The target is a Cupin type-2 domain-containing protein.

Target sequence: MIVKKVAEEPLYENPHGVEAVNLYSHPNAVIIRLTLKPGESLRRHETPTDVAFYVLEGKGVVLIGDEKKEVEKDTLIESPADIVHCWYNESNEILRVLVIKAPKPTKPSNFLEPRKQ

Starting minibinder sequence: SEYRRLARADLSKNRKQILYVMFAEPGDFIRVFAERGADAAIRSFAEEQGFSAADVRSLARDLEGLGIPLARFAARLPEYSEEYHREYLGLDV

Predicted structure:
């Protein structure tokens, strides 16, 4: 049995500038926990595999392709491969999101921060 | 490695974010640097990636303070980017 506690796992730096912890890495799946402080956001990006997001705590605004929606704790969001996505924490509380990539990507994500429209 | 030294550098949150965007998506930075010099590369990257040019210049000054002039950084950025993508393959956020 392998047990991981988030508090015991190392944080890693990333282009989004938010707190990230890798909890699981296997060819069939990767699991990451993100924490966004009030006012933080993820950069727009595309992942080469299907992603599921699950809101662990708080509420946030998620963008998937051209769709934008506020979502809260205990909500799952599907984000298909090669579709632009990002998150915004517009609340006054922390937002925690579980990121599930299935399968594990074999090429890098594309980070797309185009000019604002 | 020099990548590891940069990855562990004591930089502000803003500068670390810019550095990791350069690692992940260097874009046209290297080409613009070679063709038009440092200031053009800074402005082009800042515009493309949604940063202020002043913040990207501040990273460049931090790199100089670490002994890595922007010309050296630009020349080695393909190697840094390769090391980043190898380290974070499948694990990037």

All structures and binding effects described here are predicted by computer rather than measured in a laboratory.

## Step 1: K13Y/A24Y

Problem: Is the binder variant K13Y/A24Y predicted to bind less well than the starting design, our template?

Solution: Yes, far less well. Binder K13 forms a salt bridge with target E40, which tyrosine cannot keep. Binder A24 grazes target P15 and F111, where a large ring may not fit. The variant cannot be placed reliably, and either mutation could be responsible. The template stays.

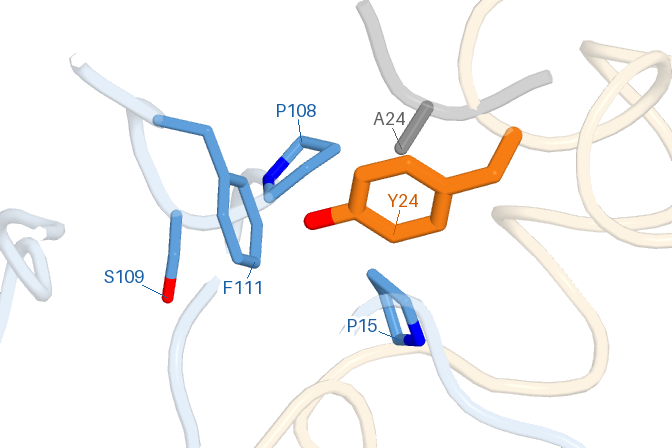
A24Y is shown near target P15 and F111, with the old side chain gray, the new one orange and target residues blue. The close-ups each come from a single predicted structure, whose polar contacts are dashed; the text counts only contacts that most of the models share.

## Step 2: F51W/G90E

Problem: Is the predicted effect of F51W/G90E on affinity enhancing, neutral or detrimental?

Solution: Strongly detrimental, and both mutations are dropped. Binder F51 rests on target R43, while binder G90 skims target V30, K101, K104 and P105. Enlarging these loop residues may crowd the interface, but the variant's contacts are too uncertain to tell.

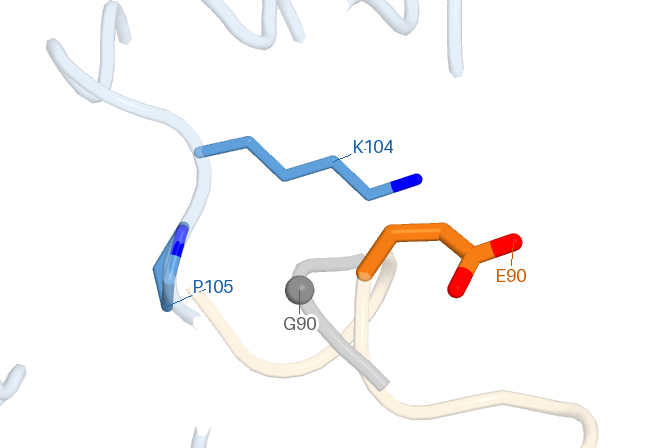
G90E is overlaid on the template's pose, near target K104 and P105.

## Step 3: E25L/Q49R

Problem: Would E25L/Q49R tighten or loosen the modelled grip on the target?

Solution: Loosen it greatly, leaving no dependable placement. Binder E25 hydrogen-bonds to the backbone of target F111, and binder Q49 to target R43. Leucine's side chain cannot hydrogen-bond, and arginine at 49 may repel R43. The template stays.

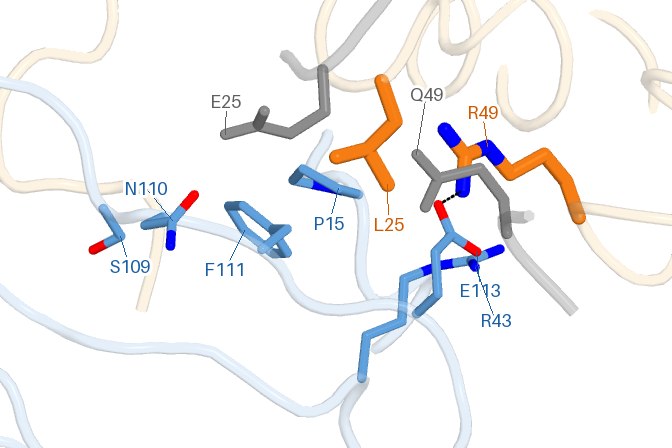
E25L/Q49R is shown with target R43, F111 and E113.

## Step 4: S44H

Problem: Is the S44H variant expected to bind less well than the template?

Solution: No, about as well. Neither serine nor histidine at this helix 4 position keeps contact with the target, which probably explains the tie. The mutation is not kept.

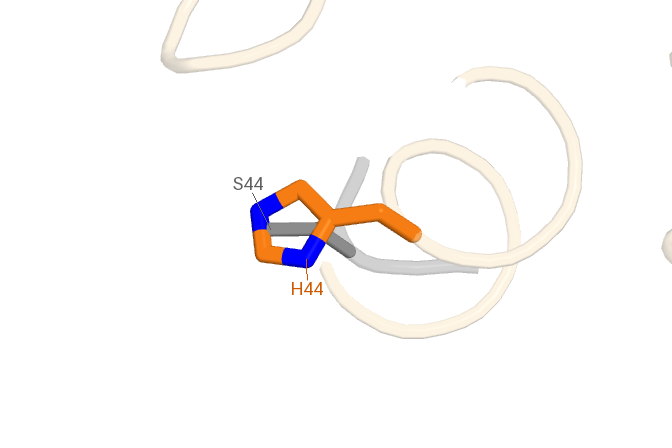
S44H is shown with no target residue close enough to draw.

## Step 5: E48Y/D92W

Problem: How does E48Y/D92W affect computed affinity: is it enhancing, neutral or detrimental?

Solution: Strongly detrimental, so the template stays. Binder E48 only brushes the target, but binder D92 forms a salt bridge with target K101 and hydrogen-bonds to target S109. Losing that aspartate is the likelier cause, though it is not tested alone and the variant's placement is uncertain.

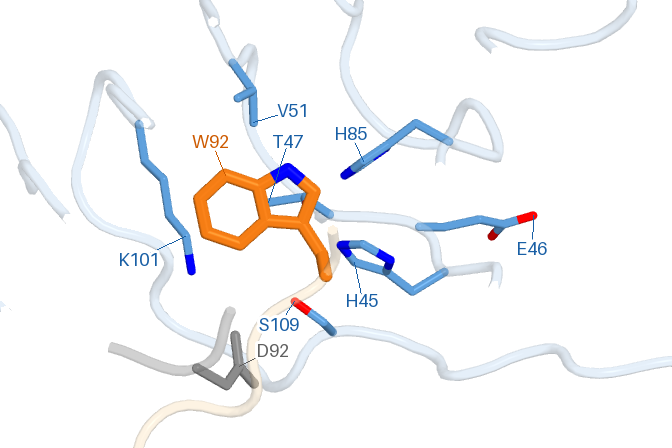
D92W is overlaid on the template's pose, near target H45, K101 and S109.

## Step 6: G90Y

Problem: Would G90Y tighten or loosen the predicted grip?

Solution: Loosen it. The tyrosine gains packing against target S25 and K104. However, binder L91 trades packing on target V30 for Y12, and binder D92 loses its hydrogen bond to the backbone of target S109. Bulk here seems to displace its neighbors. Glycine stays.

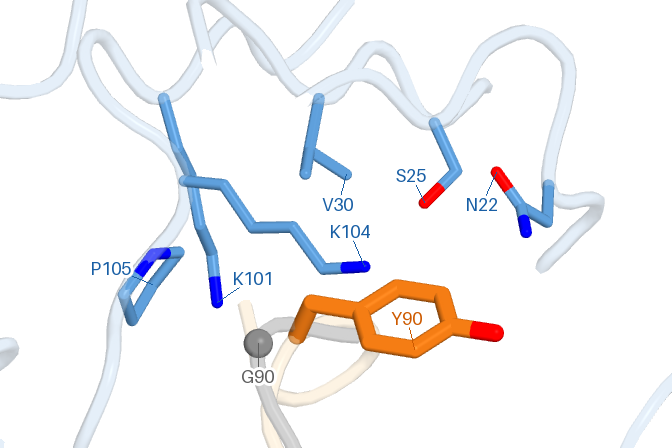
G90Y is shown with target S25, V30 and K104.

## Step 7: A53V/D62N

Problem: Is the A53V/D62N variant predicted to bind less well than the template?

Solution: No, about as well. Both positions lie in binder helix 5, without lasting target contacts before or after. Neither mutation is carried forward.

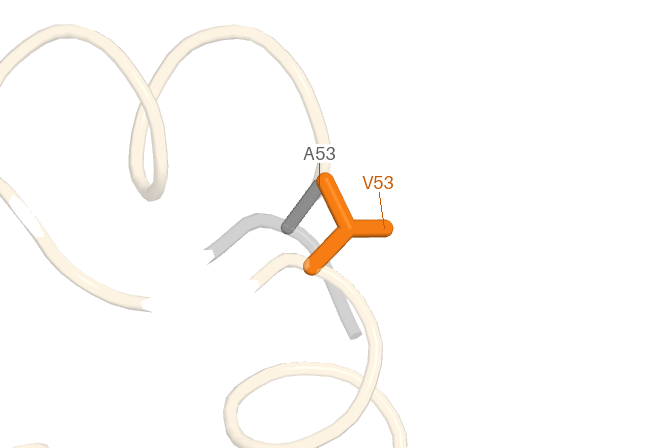
A53V is shown with no target residue within drawing range.

## Step 8: E48D/L91V

Problem: Is the modelled effect of E48D/L91V on affinity enhancing, neutral or detrimental?

Solution: Enhancing, and this becomes the template. Binder E48 grazes target E113 and P114, whereas the shorter D48 forms a salt bridge with target R115. Binder V91 keeps leucine's backbone hydrogen bond to target Y12 and its packing against target V30. The new charge pair, the smaller hydrophobic group or both may help.

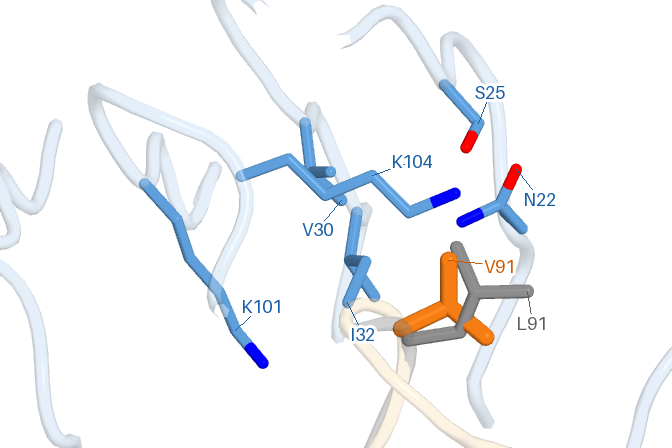
L91V is shown with target S25, V30 and I32.

## Step 9: E25K/G50N/F51D

Problem: Would E25K/G50N/F51D tighten or loosen the computed grip?

Solution: Loosen it greatly, so the template stays. Binder E25 lies against target F111, binder F51 now only grazes target R43, and binder G50 has no steady partner. These modest contacts do not explain the loss, and the variant has no reliable placement. Altered loop shape is one possibility.

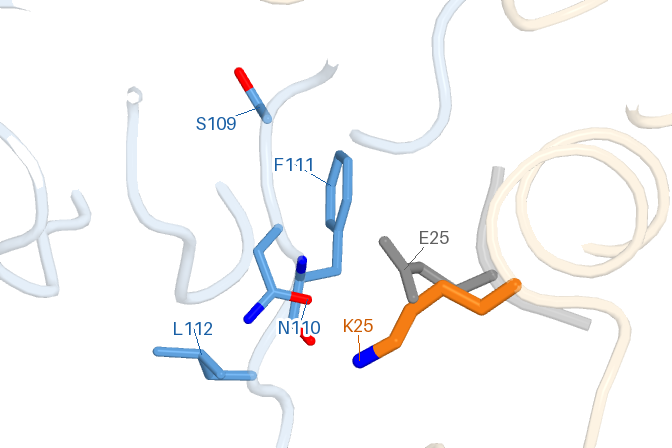
E25K is overlaid on the template's pose, near target N110, F111 and L112.

## Step 10: E25R/F51Y/V91E

Problem: Is the E25R/F51Y/V91E variant expected to bind less well than the template?

Solution: Yes, far less well, and it is discarded. V91E puts a charge where the binder meets hydrophobic target V30, a plausible penalty. With no trustworthy complex, the mutations beside target F111 and R43 remain suspects too.

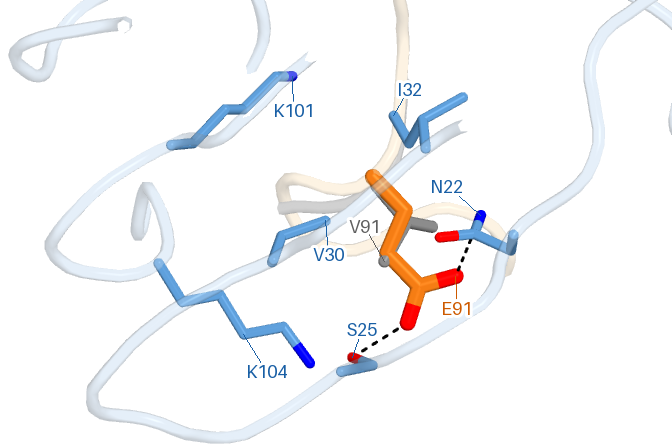
V91E is shown with target V30, I32 and K101.

## Step 11: F45Q/G90P

Problem: Is F45Q/G90P enhancing, neutral or detrimental for predicted affinity?

Solution: Strongly detrimental, and the template stays. Binder F45 has no regular target contact but may support the binder's fold from helix 4. Proline at 90 may forbid a loop shape that glycine allows. The variant's structure on the target is too uncertain to check either idea.

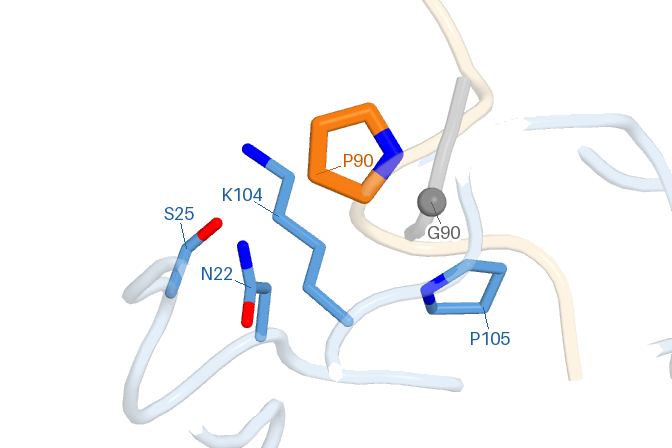
G90P is shown with target S25, K104 and P105.

## Step 12: D48R/S58A

Problem: Would D48R/S58A tighten or loosen the modelled grip?

Solution: Tighten it, and both mutations join the template. Reversing the charge at binder position 48 swaps a salt bridge with target R115 for one with target E113: this stretch offers partners for either charge. Binder V93 also gains packing against target I32. Binder position 58 makes no steady contact, though alanine could help by stabilizing its helix.

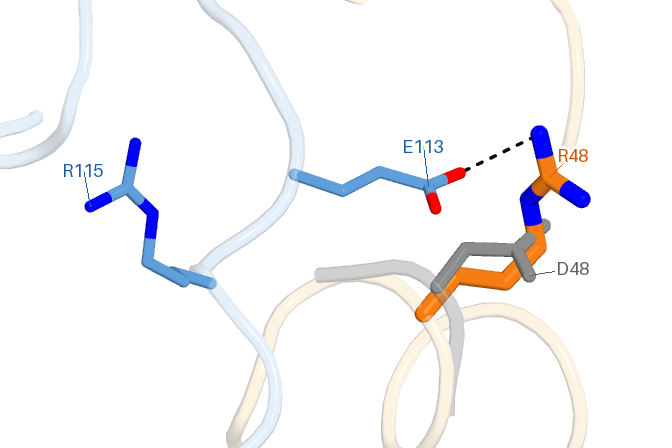
D48R is shown with target E113 and R115.

## Step 13: K16N/E25W

Problem: Is the K16N/E25W variant predicted to bind less well than the template?

Solution: Yes, less well. K16N removes a salt bridge with target E13. Binder W25 still lies against target F111 but loses the hydrogen bond to its backbone. Among other shifts, binder Y88 loses its bond to the E13 backbone, while binder A24 and Y84 gain packing on target P15. Losing hold of E13 is a plausible cause. The template stays.

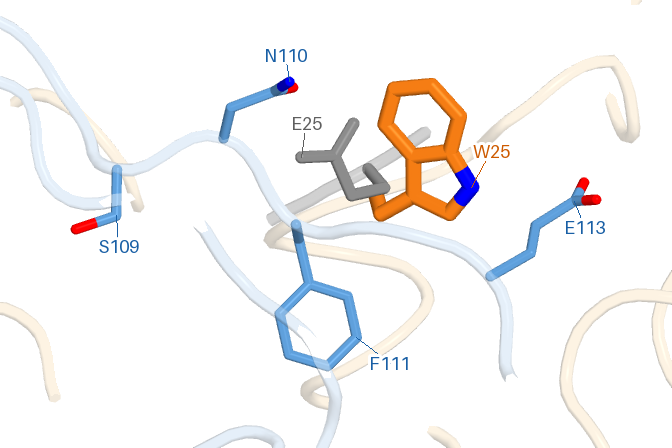
E25W is shown with target S109, F111 and E113.

## Step 14: K13S/G90E/V93F

Problem: Is the computed effect of K13S/G90E/V93F on affinity enhancing, neutral or detrimental?

Solution: Strongly detrimental, so none is kept. Serine cannot maintain the salt bridge to target E40. Binder G90 now hydrogen-bonds through its backbone to target K101, and binder V93 nestles among target Y12, N14, H16, I32 and L34. Larger residues may disturb both sites, although no dependable complex shows it.

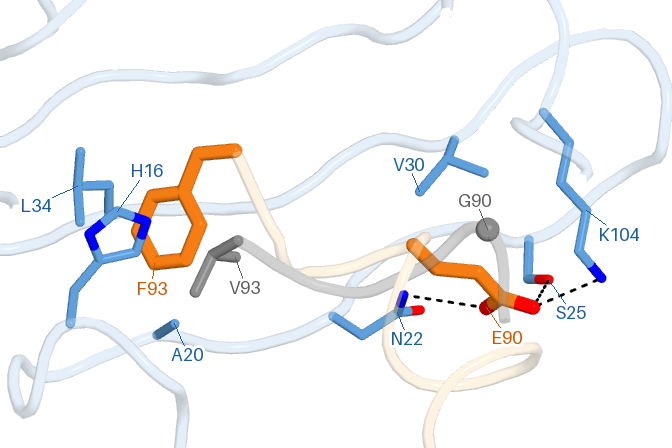
V93F and G90E are shown with target H16, L34 and K104.

## Step 15: E25A/Y88H/V91Y

Problem: Would E25A/Y88H/V91Y tighten or loosen the predicted grip?

Solution: Tighten it, giving a new template. Binder A25 and H88 still touch target F111 and Y12, respectively, but give up hydrogen bonds to the target backbone. Binder Y91 leaves target V30 for N22 and S25, hydrogen-bonding to the latter. Binder A24 gains packing on target P15, and binder D92 on target F111. Better packing may outweigh the lost bonds, but no single mutation can take the credit.

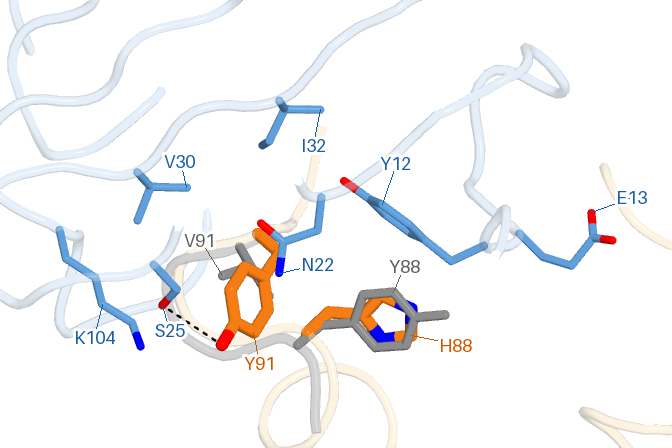
V91Y and Y88H are shown with target Y12, N22 and S25.

## Step 16: Y91V

Problem: Is the Y91V variant expected to bind less well than the template?

Solution: No, it is predicted to bind better, and it becomes the template. Valine gives up target N22 and S25, returns to target V30 and keeps the backbone hydrogen bond to target Y12. Compact hydrophobic packing apparently suits this site better than tyrosine's extra hydrogen bond. The previous gain therefore seems to come from E25A, Y88H or both.

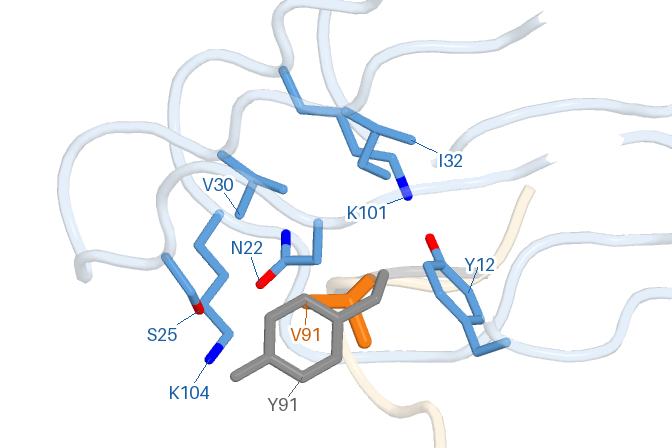
Y91V is shown with target Y12, S25 and V30.

## Step 17: Q17M/G90L

Problem: Is Q17M/G90L enhancing, neutral or detrimental for modelled affinity?

Solution: Strongly detrimental, and the template stays. Binder M17, in helix 2, loses glutamine's hydrogen bonds to the backbone of target P15 and H16. Binder L90 presses against target V30 and K104, while binder V91 loses both V30 and its bond to target Y12. As with G90Y, bulk appears to displace a neighbor, though either mutation could contribute.

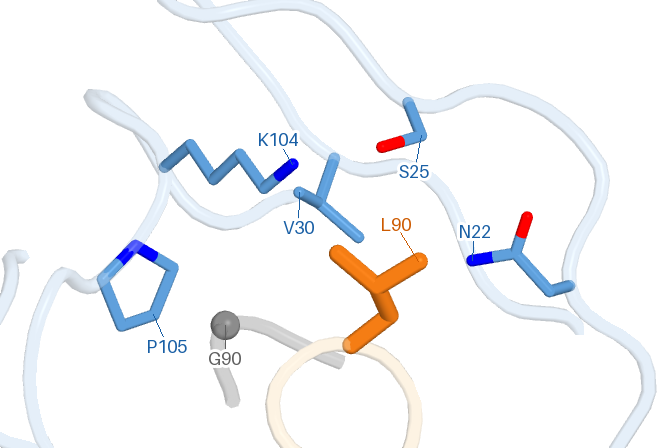
G90L is shown with target V30, K104 and P105.

## What this target wants

The best design comes from step 16 and carries E25A/E48R/S58A/Y88H/L91V relative to the start. It is predicted to bind far better than the starting design, with a confidently modelled interface.

Final sequence: SEYRRLARADLSKNRKQILYVMFAAPGDFIRVFAERGADAAIRSFAERQGFSAADVRALARDLEGLGIPLARFAARLPEYSEEYHREHLGVDV

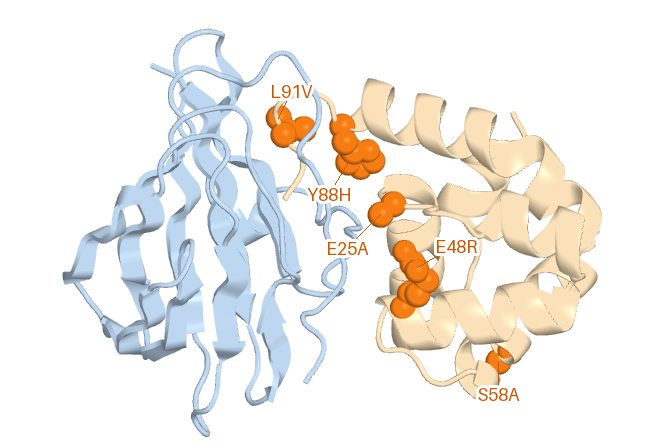
The final complex shows the target in pale blue, the binder in pale orange and side chains that differ from the start as orange spheres.

In binder helix 2, the predictions favor positive K13 and K16 facing target E40 and E13, polar Q17 bonding to the target backbone, and hydrophobic Y20 and V21 around target P15. Small A24 and A25 suit target F111. Binder R48 pairs with target E113, while polar Q49 and aromatic F51 in the binder hold target R43.

At the binder's far end, they favor a ring at 88 against target Y12, glycine at 90, compact hydrophobic residues at 91 and 93, and aspartate at 92 for target K101 and S109.

Above all, the predictions argue against replacing binder G90: every variant that does so fares worse. Less certainly, because the mutations come in combinations, they disfavor bulk at 24, 92 or 93, negative charge at 91, and loss of the polar contacts at 13, 16, 17 or 49.